User: The target is a quercetin dioxygenase-like cupin family protein from Paracandidimonas soli: MKSISKLLGILGLAALVPLAQAYDSSKGDFLLQADQLQWEASAKTQRQLVHEDSAYRVKTVRLRIPPNTDLPPHGVKNGYFIATVISGTLQVGFGKTFEDGGLKTLPPGGVFSHPDSQEHYARTGAEPVVLQVTIIEGEKPEQRHAH

The starting design is a 91-residue minibinder: MKEIANLLDGTPSYDPLTVGWVSFDVKDYVVAAAVFRDPRDPGRFNVQLVIFDSDDILGEPRYKVAADATSLDEARRILERFAAIAERVVA

Computed backbone of the complex, before any changes:
């Protein structure tokens, strides 16, 4: 995390004002309206951090993928995810090489996942797609009982 | 960096809260910038610059800065400053 991201640049107040925070489950009940979250720019998508709990190693984000966008193969390392299409229709394929013929159509309500040994790639058409993704990080293998 | 400084001169966004957004490759980096409208305060804008290593675009950015604006004119001035920052970071 870069320290500059905590600066707002006006009157020097950025260092004392938290910008955006995930919900901290130690604070109890959790409820958010869709307009309470700020979108954040990313390289090919926009992100919202919805919820994070480091004790359970879980994070939930929303990703907004612009229209006419290809996402290269990617996945999670040492973990698990479940992705749900909130709006728009996603084309998704499984594998480590983007192949047009491997894309399958996933309209709203559709869900996808794969093991962390696998990757997926995606494409949007004329409309943007919003996904909600929950990611669970696994335990470090070398710290488990020796088997 | 003209892509960032001229961000608000482009085609309107697909989303009413995304006033403008660009993303492009330069050297070993991917640079993205955006102006978002505050969903609860329509007179406020959030201006962002993020820079990723080209081989880690899904991870944490190498560089990130944001600032608020209370007009599109102020947002343009912030984008001019962010354009200069991006030039230095990718240099």
């Amino acid at each position: 995390m870069k320290s500059i991201s905590k600066l707002l640049g006006i009157l020097g107040l950025a260092a004392l004002v938290p910008l955006a925070q995930a919900y901290d489950s130690s604070k109890g009940d959790f409820l958010l309206q869709a307009d309470q979250l700020q979108w954040e720019a990313s390289a090919k998508t926009q992100r919202q951090l919805v919820h994070e709990d480091s004790a359970y190693r879980v994070k939930t984000v929303r990703l907004r993928i612009p229209p006419n966008t290809d996402l290269p193969p990617h996945g999670v390392k040492n973990g698990y995810f479940i992705a749900t299409v909130i709006s728009g229709t996603l084309q998704v394929g499984f594998g480590k090489t983007f192949e047009d013929g491997g894309l399958k159509t996933l309209p709203p309500g559709g869900v996808f996942s794969h093991p962390d040994s696998q990757e997926h790639y995606a494409r949007t058409g004329a409309e943007p797609v919003v996904l909600q993704v929950t990611i669970i990080e696994g335990e470090k293998p070398e710290q488990r009982h020796a088997h | 960096m003209k892509e960032i400084a001229n961000l608000l001169d482009g085609t309107p966004s697909y989303d009413p809260l995304t006033v403008g957004w660009v993303s492009f490759d330069v050297k070993d980096y991917v640079v993205a910038a955006a102006v978002f409208r505050d969903p609860r305060d329509p007179g406020r804008f959030n201006v962002q610059l993020v820079i990723f290593d080209s081989d880690d675009i899904l991870g944490e950015p190498r560089y990130k800065v944001a600032a608020d604006a209370t007009s599109l004119d102020e947002a343009r001035r912030i984008l001019e400053r962010f354009a200069a920052i991006a030039e230095r970071v990718v240099a």

How does it sit?

Reply: Its strands lie against target residues Trp39 to Gln46, while the loop carrying binder Tyr14, Asp15 and Thr18 reaches target Arg64 and nearby prolines. Every structure and binding verdict here is computed rather than measured.

User: Binder Tyr63, on the fourth strand, has no steady target contact. Is Y63E worth it?

Reply: Not for binding; no change is expected. Glu63 finds no partner either, though the pose shifts. The starting design remains the incumbent, the best so far.

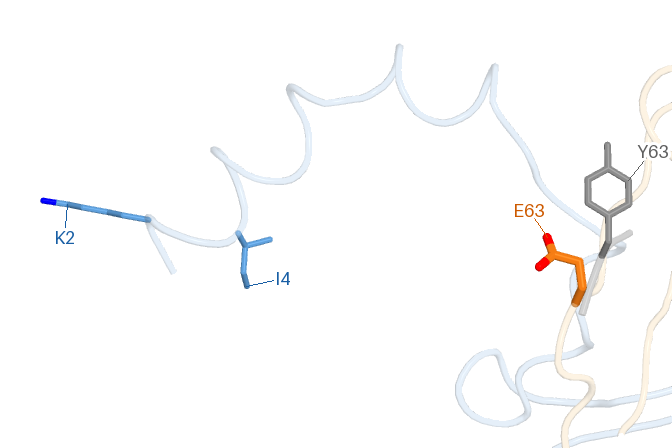
Y63E near target Lys2 and Ile4, with the old side chain gray, the new one orange and target residues blue. Here and below, any dashes link polar atoms that lie close in one sampled model; only those that persist from model to model count as bonds in the text.

User: Binder Val65, on the same strand, also lacks a lasting contact. Keep V65I or drop it?

Reply: Either way; predicted binding holds level. The extra carbon engages nothing on the target, and Val65 stays.

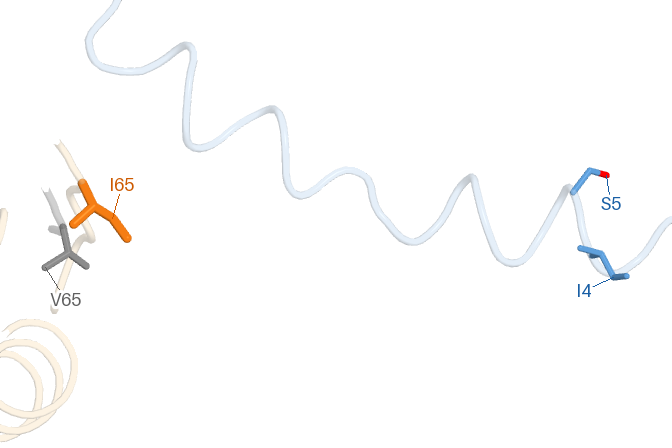
V65I with target Ile4 and Ser5.

User: In the binder's middle strands, Ala34 grazes target Ala41, and Gln48 hydrogen-bonds to the backbone of target Trp39 and Ala41. Do A34G and Q48K make a better or worse binder?

Reply: A worse one is predicted, with no reliable placement. Lysine cannot both donate and accept hydrogen bonds as the amide does, and glycine may loosen the strand. Either could be responsible.

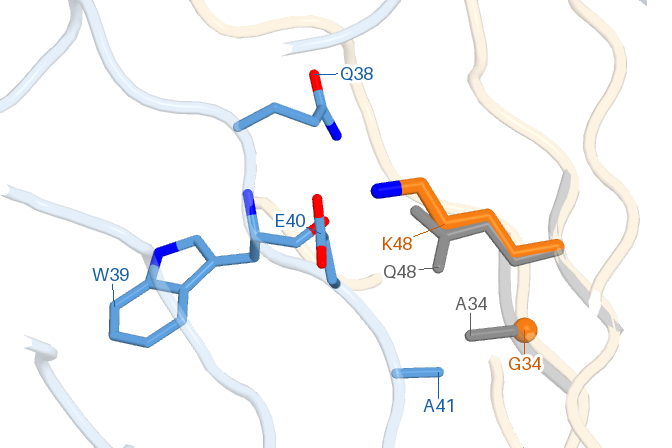
Q48K and A34G, laid onto the incumbent's pose, with target Gln38 to Ala41.

User: Binder loop residue Arg40 forms a salt bridge with target Asp35, while Asp68 has no steady partner. Is the R40E, D68N design predicted to bind more strongly?

Reply: No, it appears comparable, so the incumbent stays. Glu40 leaves the target, and Asn68 brushes target Val17. Binder Lys64 also loses its salt bridge to target Glu40. Either these charge pairs matter little or new contacts in the shifted pose compensate.

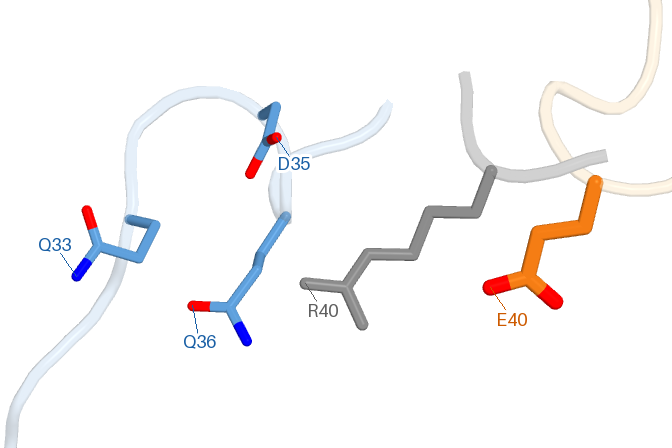
R40E with target Gln33, Asp35 and Gln36.

User: Binder Phe52 rests against target Ser42 and Ala43, and Lys64 pairs with target Glu40. Are F52L and K64Q worthwhile?

Reply: Probably not; binding is predicted to fall, and the pose is uncertain. Losing the broad ring may hurt, but its effect cannot be separated from that of removing the charge.

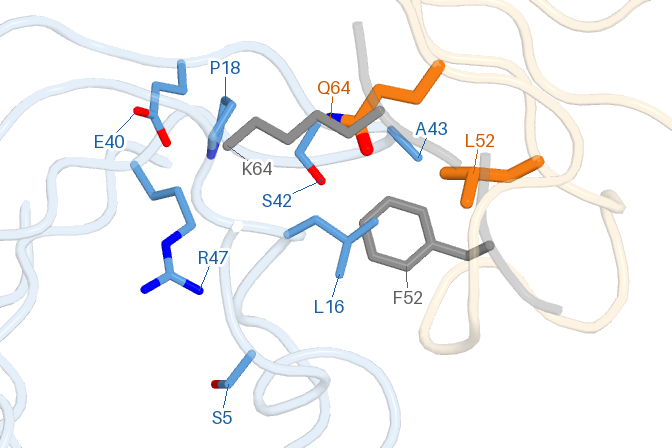
K64Q and F52L with target residues including Glu40, Ser42 and Ala43.

User: Binder Trp21, on the first strand, covers target Lys44, Thr45 and Pro66. Would you keep W21I?

Reply: Drop it; predicted binding suffers, and no dependable pose emerges. Isoleucine is probably too small to span the surface the indole covers.

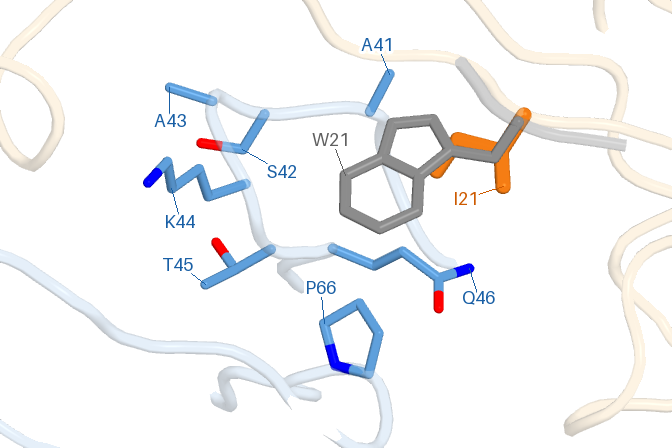
W21I with target Ala41 to Gln46 and Pro66.

User: Binder Asp15 makes a salt bridge with target Arg64, and binder Arg62 has no steady contact. Better or worse with D15H and R62K?

Reply: Worse, by prediction, with the placement in doubt. Removing the negative charge beside the target's arginine is the likelier cause, though neither substitution is tested alone.

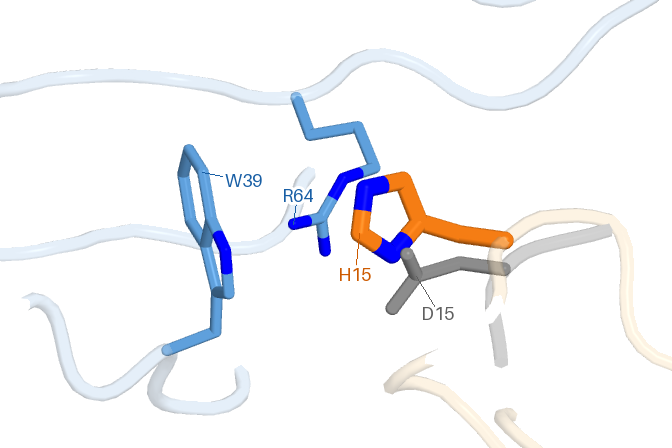
D15H with target Trp39 and Arg64.

User: Binder loop residue Leu58 touches target His74 and hydrogen-bonds through its backbone to target Arg47. Lys64 still pairs with target Glu40. Does L58A with K64Y bind more strongly?

Reply: Yes, it is predicted to, and it becomes the incumbent. Ala58 only skims target Arg47, Tyr64 trades the salt bridge for contact with target Pro18, and binder Ser23 settles against target Ala43. The shifted pose may fit better, but neither substitution can take sole credit.

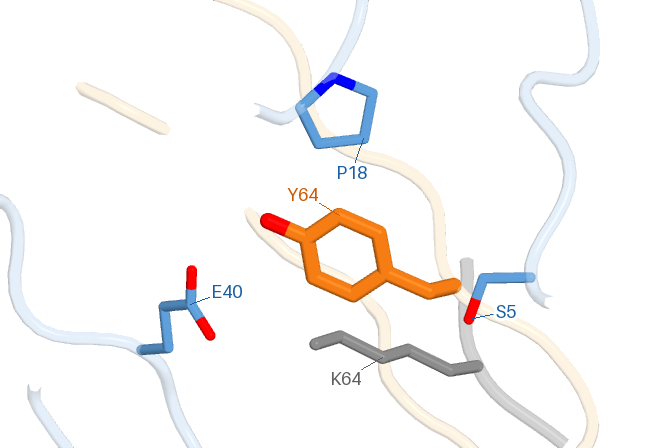
K64Y with target Ser5, Pro18 and Glu40.

User: Binder Ala66, on the fourth strand, makes no steady contact. Is A66G worth making?

Reply: Probably not; weaker binding is expected, without a trustworthy pose. Lost contacts cannot explain that, but glycine's flexibility may destabilize the strand.

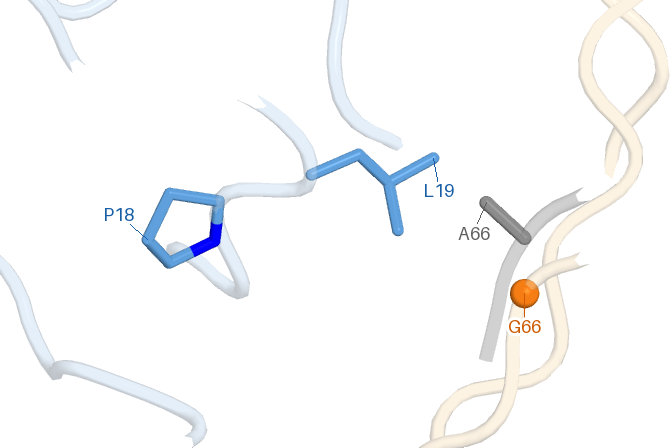
A66G with target Pro18 and Leu19.

User: And A66F, at that same unengaged alanine: keep or drop?

Reply: Keep it; predicted binding improves, giving a new incumbent. Phe66 lies against target Glu40, probably bridging a gap that alanine cannot, and phenylalanine suits a strand well.

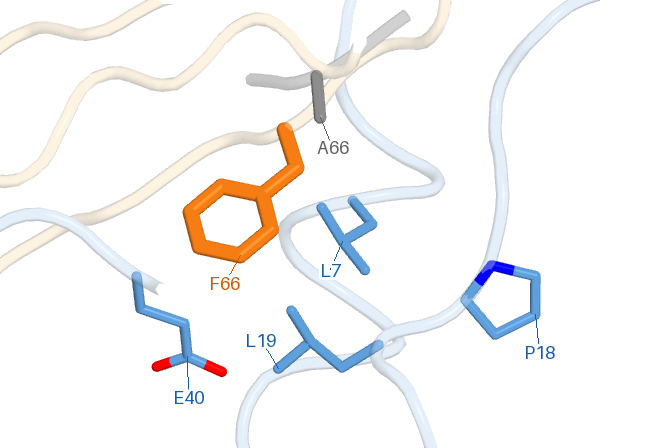
A66F with target Leu7, Pro18, Leu19 and Glu40.

User: In this incumbent, binder Tyr14 sits against target Pro66, Pro67 and Pro128. Does Y14F make it better or worse?

Reply: Better, as modelled, so it carries forward. Phe14 keeps the prolines and adds target Arg64 as the pose shifts. Aromatic rings stack well on proline, and shedding the hydroxyl may allow a closer fit.

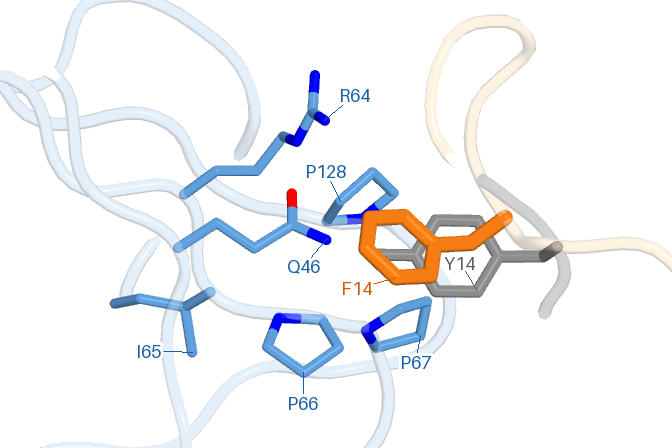
Y14F with target Gln46, Arg64, Pro66, Pro67 and Pro128.

User: Binder Ala34 still only grazes target Ala41. Is A34V predicted to bind more strongly?

Reply: No, it appears to bind far more weakly. Val34 makes fuller contact with target Ala41, but the pose moves. Binder Trp21 loses a hydrogen bond to the backbone of target Ser42, and Phe66 leaves target Glu40. The branched side chain probably wedges a close-fitting spot apart.

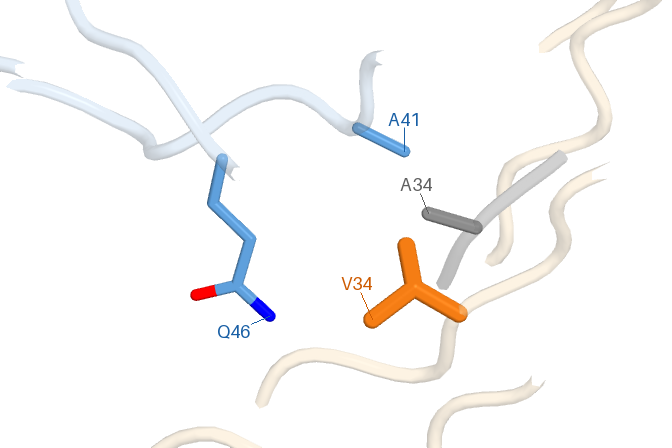
A34V with target Ala41 and Gln46.

User: Near that alanine, binder Phe36 contacts target Trp39, Glu40, Ala41 and Gln46. Is A34S with F36I worth it?

Reply: Probably not; a large fall in binding is predicted, with no convincing pose. Isoleucine may leave a gap where the ring sits, and serine's hydroxyl may fit poorly. Their shares are unknown.

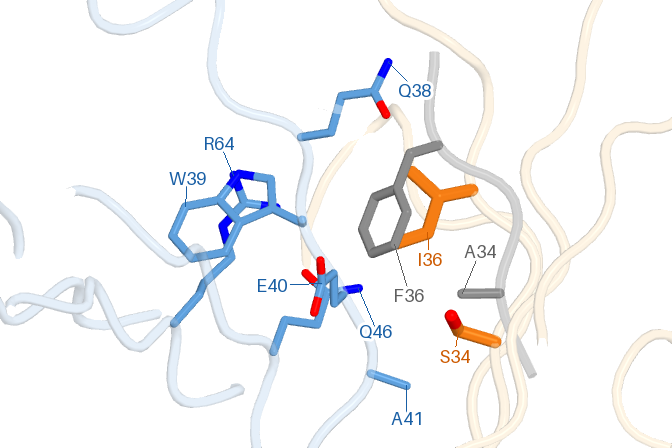
F36I and A34S with target Gln38 to Ala41, Gln46 and Arg64.

User: Binder Ser23 hydrogen-bonds to the backbone of target Ala43, and Tyr64 leans on target Val17 and Pro18. Keep or drop S23F with Y64K?

Reply: Keep the pair; modelled binding improves, making this the incumbent. Phe23 covers target Ala43 and Lys44, and the restored Lys64 regains its salt bridge with target Glu40. Added nonpolar contact may outweigh the lost hydrogen bond, but either substitution could drive the gain.

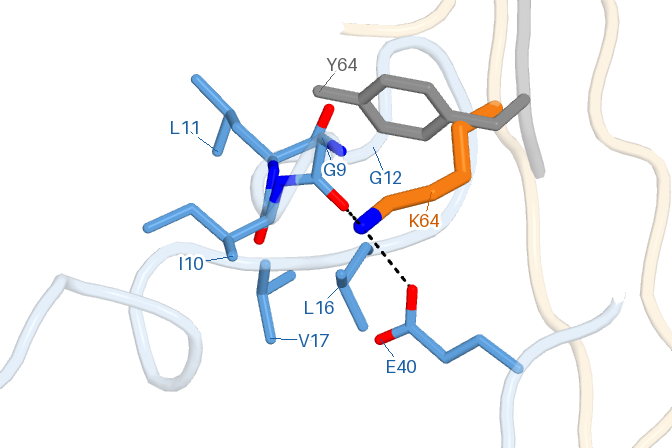
Y64K with target residues including Leu16, Val17 and Glu40.

User: Binder Ala58 skims target Arg47, and Tyr63 has no steady partner. Better or worse with A58D and Y63F?

Reply: Neither; predicted binding stays comparable, and the incumbent stands. Asp58 only brushes target Arg47 and His74, forming no salt bridge, while Phe63 remains unengaged.

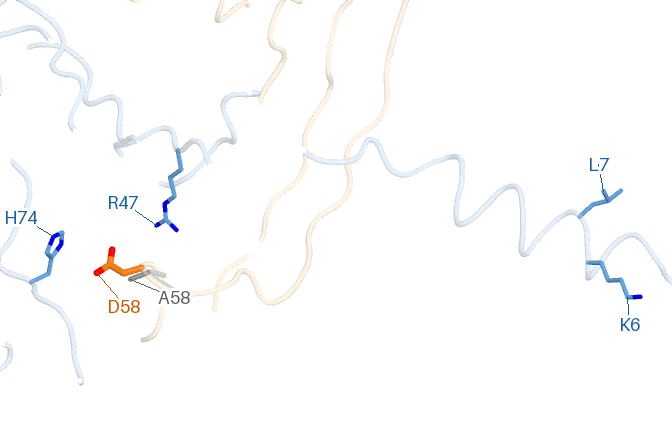
A58D with target Lys6, Leu7, Arg47 and His74.

User: Binder Trp21 now hydrogen-bonds to the backbone of target Ser42 and covers target Lys44 to Gln46 and Pro66. Binder Arg40 lies against target Asp35 and Gln36. Does W21M with R40H bind more strongly?

Reply: No, weaker binding is predicted. Met21 retains only target Gln46, and His40 hardly reaches target Asp35. Losing the indole is the likelier cause, since W21I alone also fares worse.

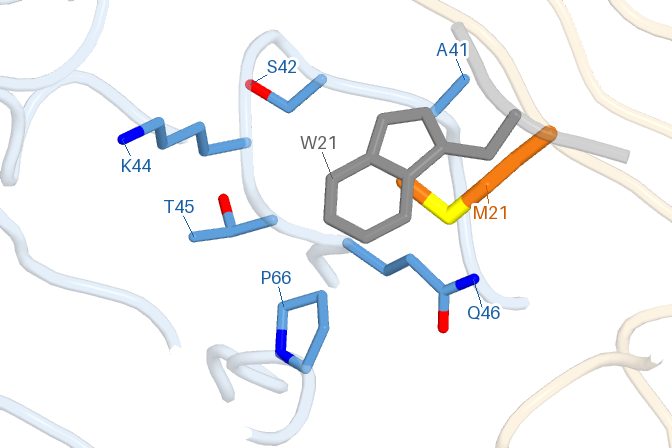
W21M with target Ala41, Ser42, Lys44 to Gln46 and Pro66.

User: Which design is best overall?

Reply: The one carrying Y14F, S23F, L58A and A66F, with Lys64 restored. It is predicted to bind far better than the start, and its modelled interface is confident.

Its sequence is: MKEIANLLDGTPSFDPLTVGWVFFDVKDYVVAAAVFRDPRDPGRFNVQLVIFDSDDIAGEPRYKVFADATSLDEARRILERFAAIAERVVA

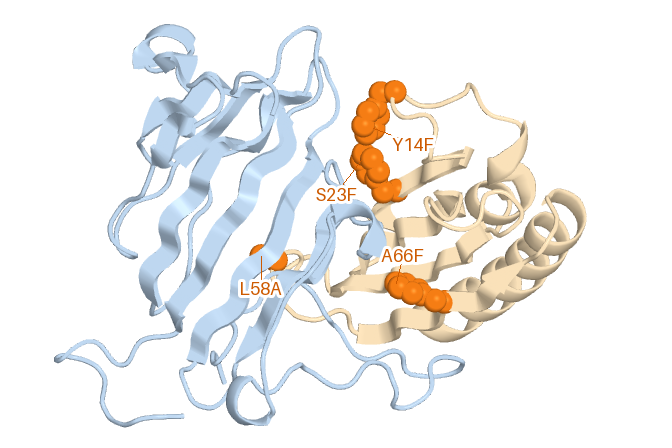
The final complex, target pale blue and binder pale orange, with side chains that differ from the start as orange spheres.

User: What does this target want from a binder?

Reply: The predictions favor aromatic side chains: binder Phe14 against the target's prolines, Trp21 across target Lys44 to Gln46, and Phe66 against target Glu40. Binder Phe23, Phe36 and Phe52 fit that pattern, though they are only ever changed alongside another residue.

With the same caveat, they favor keeping binder Asp15 opposite target Arg64 and the amide of Gln48 on the target's backbone. Binder Thr18 hydrogen-bonds to target Gln46 and Arg64 but is untested. Salt bridges from binder positions 40 and 64 look negotiable, and positions 63 and 65 tolerate the substitutions tried.

They favor alanine at binder position 34, where extra bulk is costly, and weigh against glycine in the strands or smaller replacements for Trp21.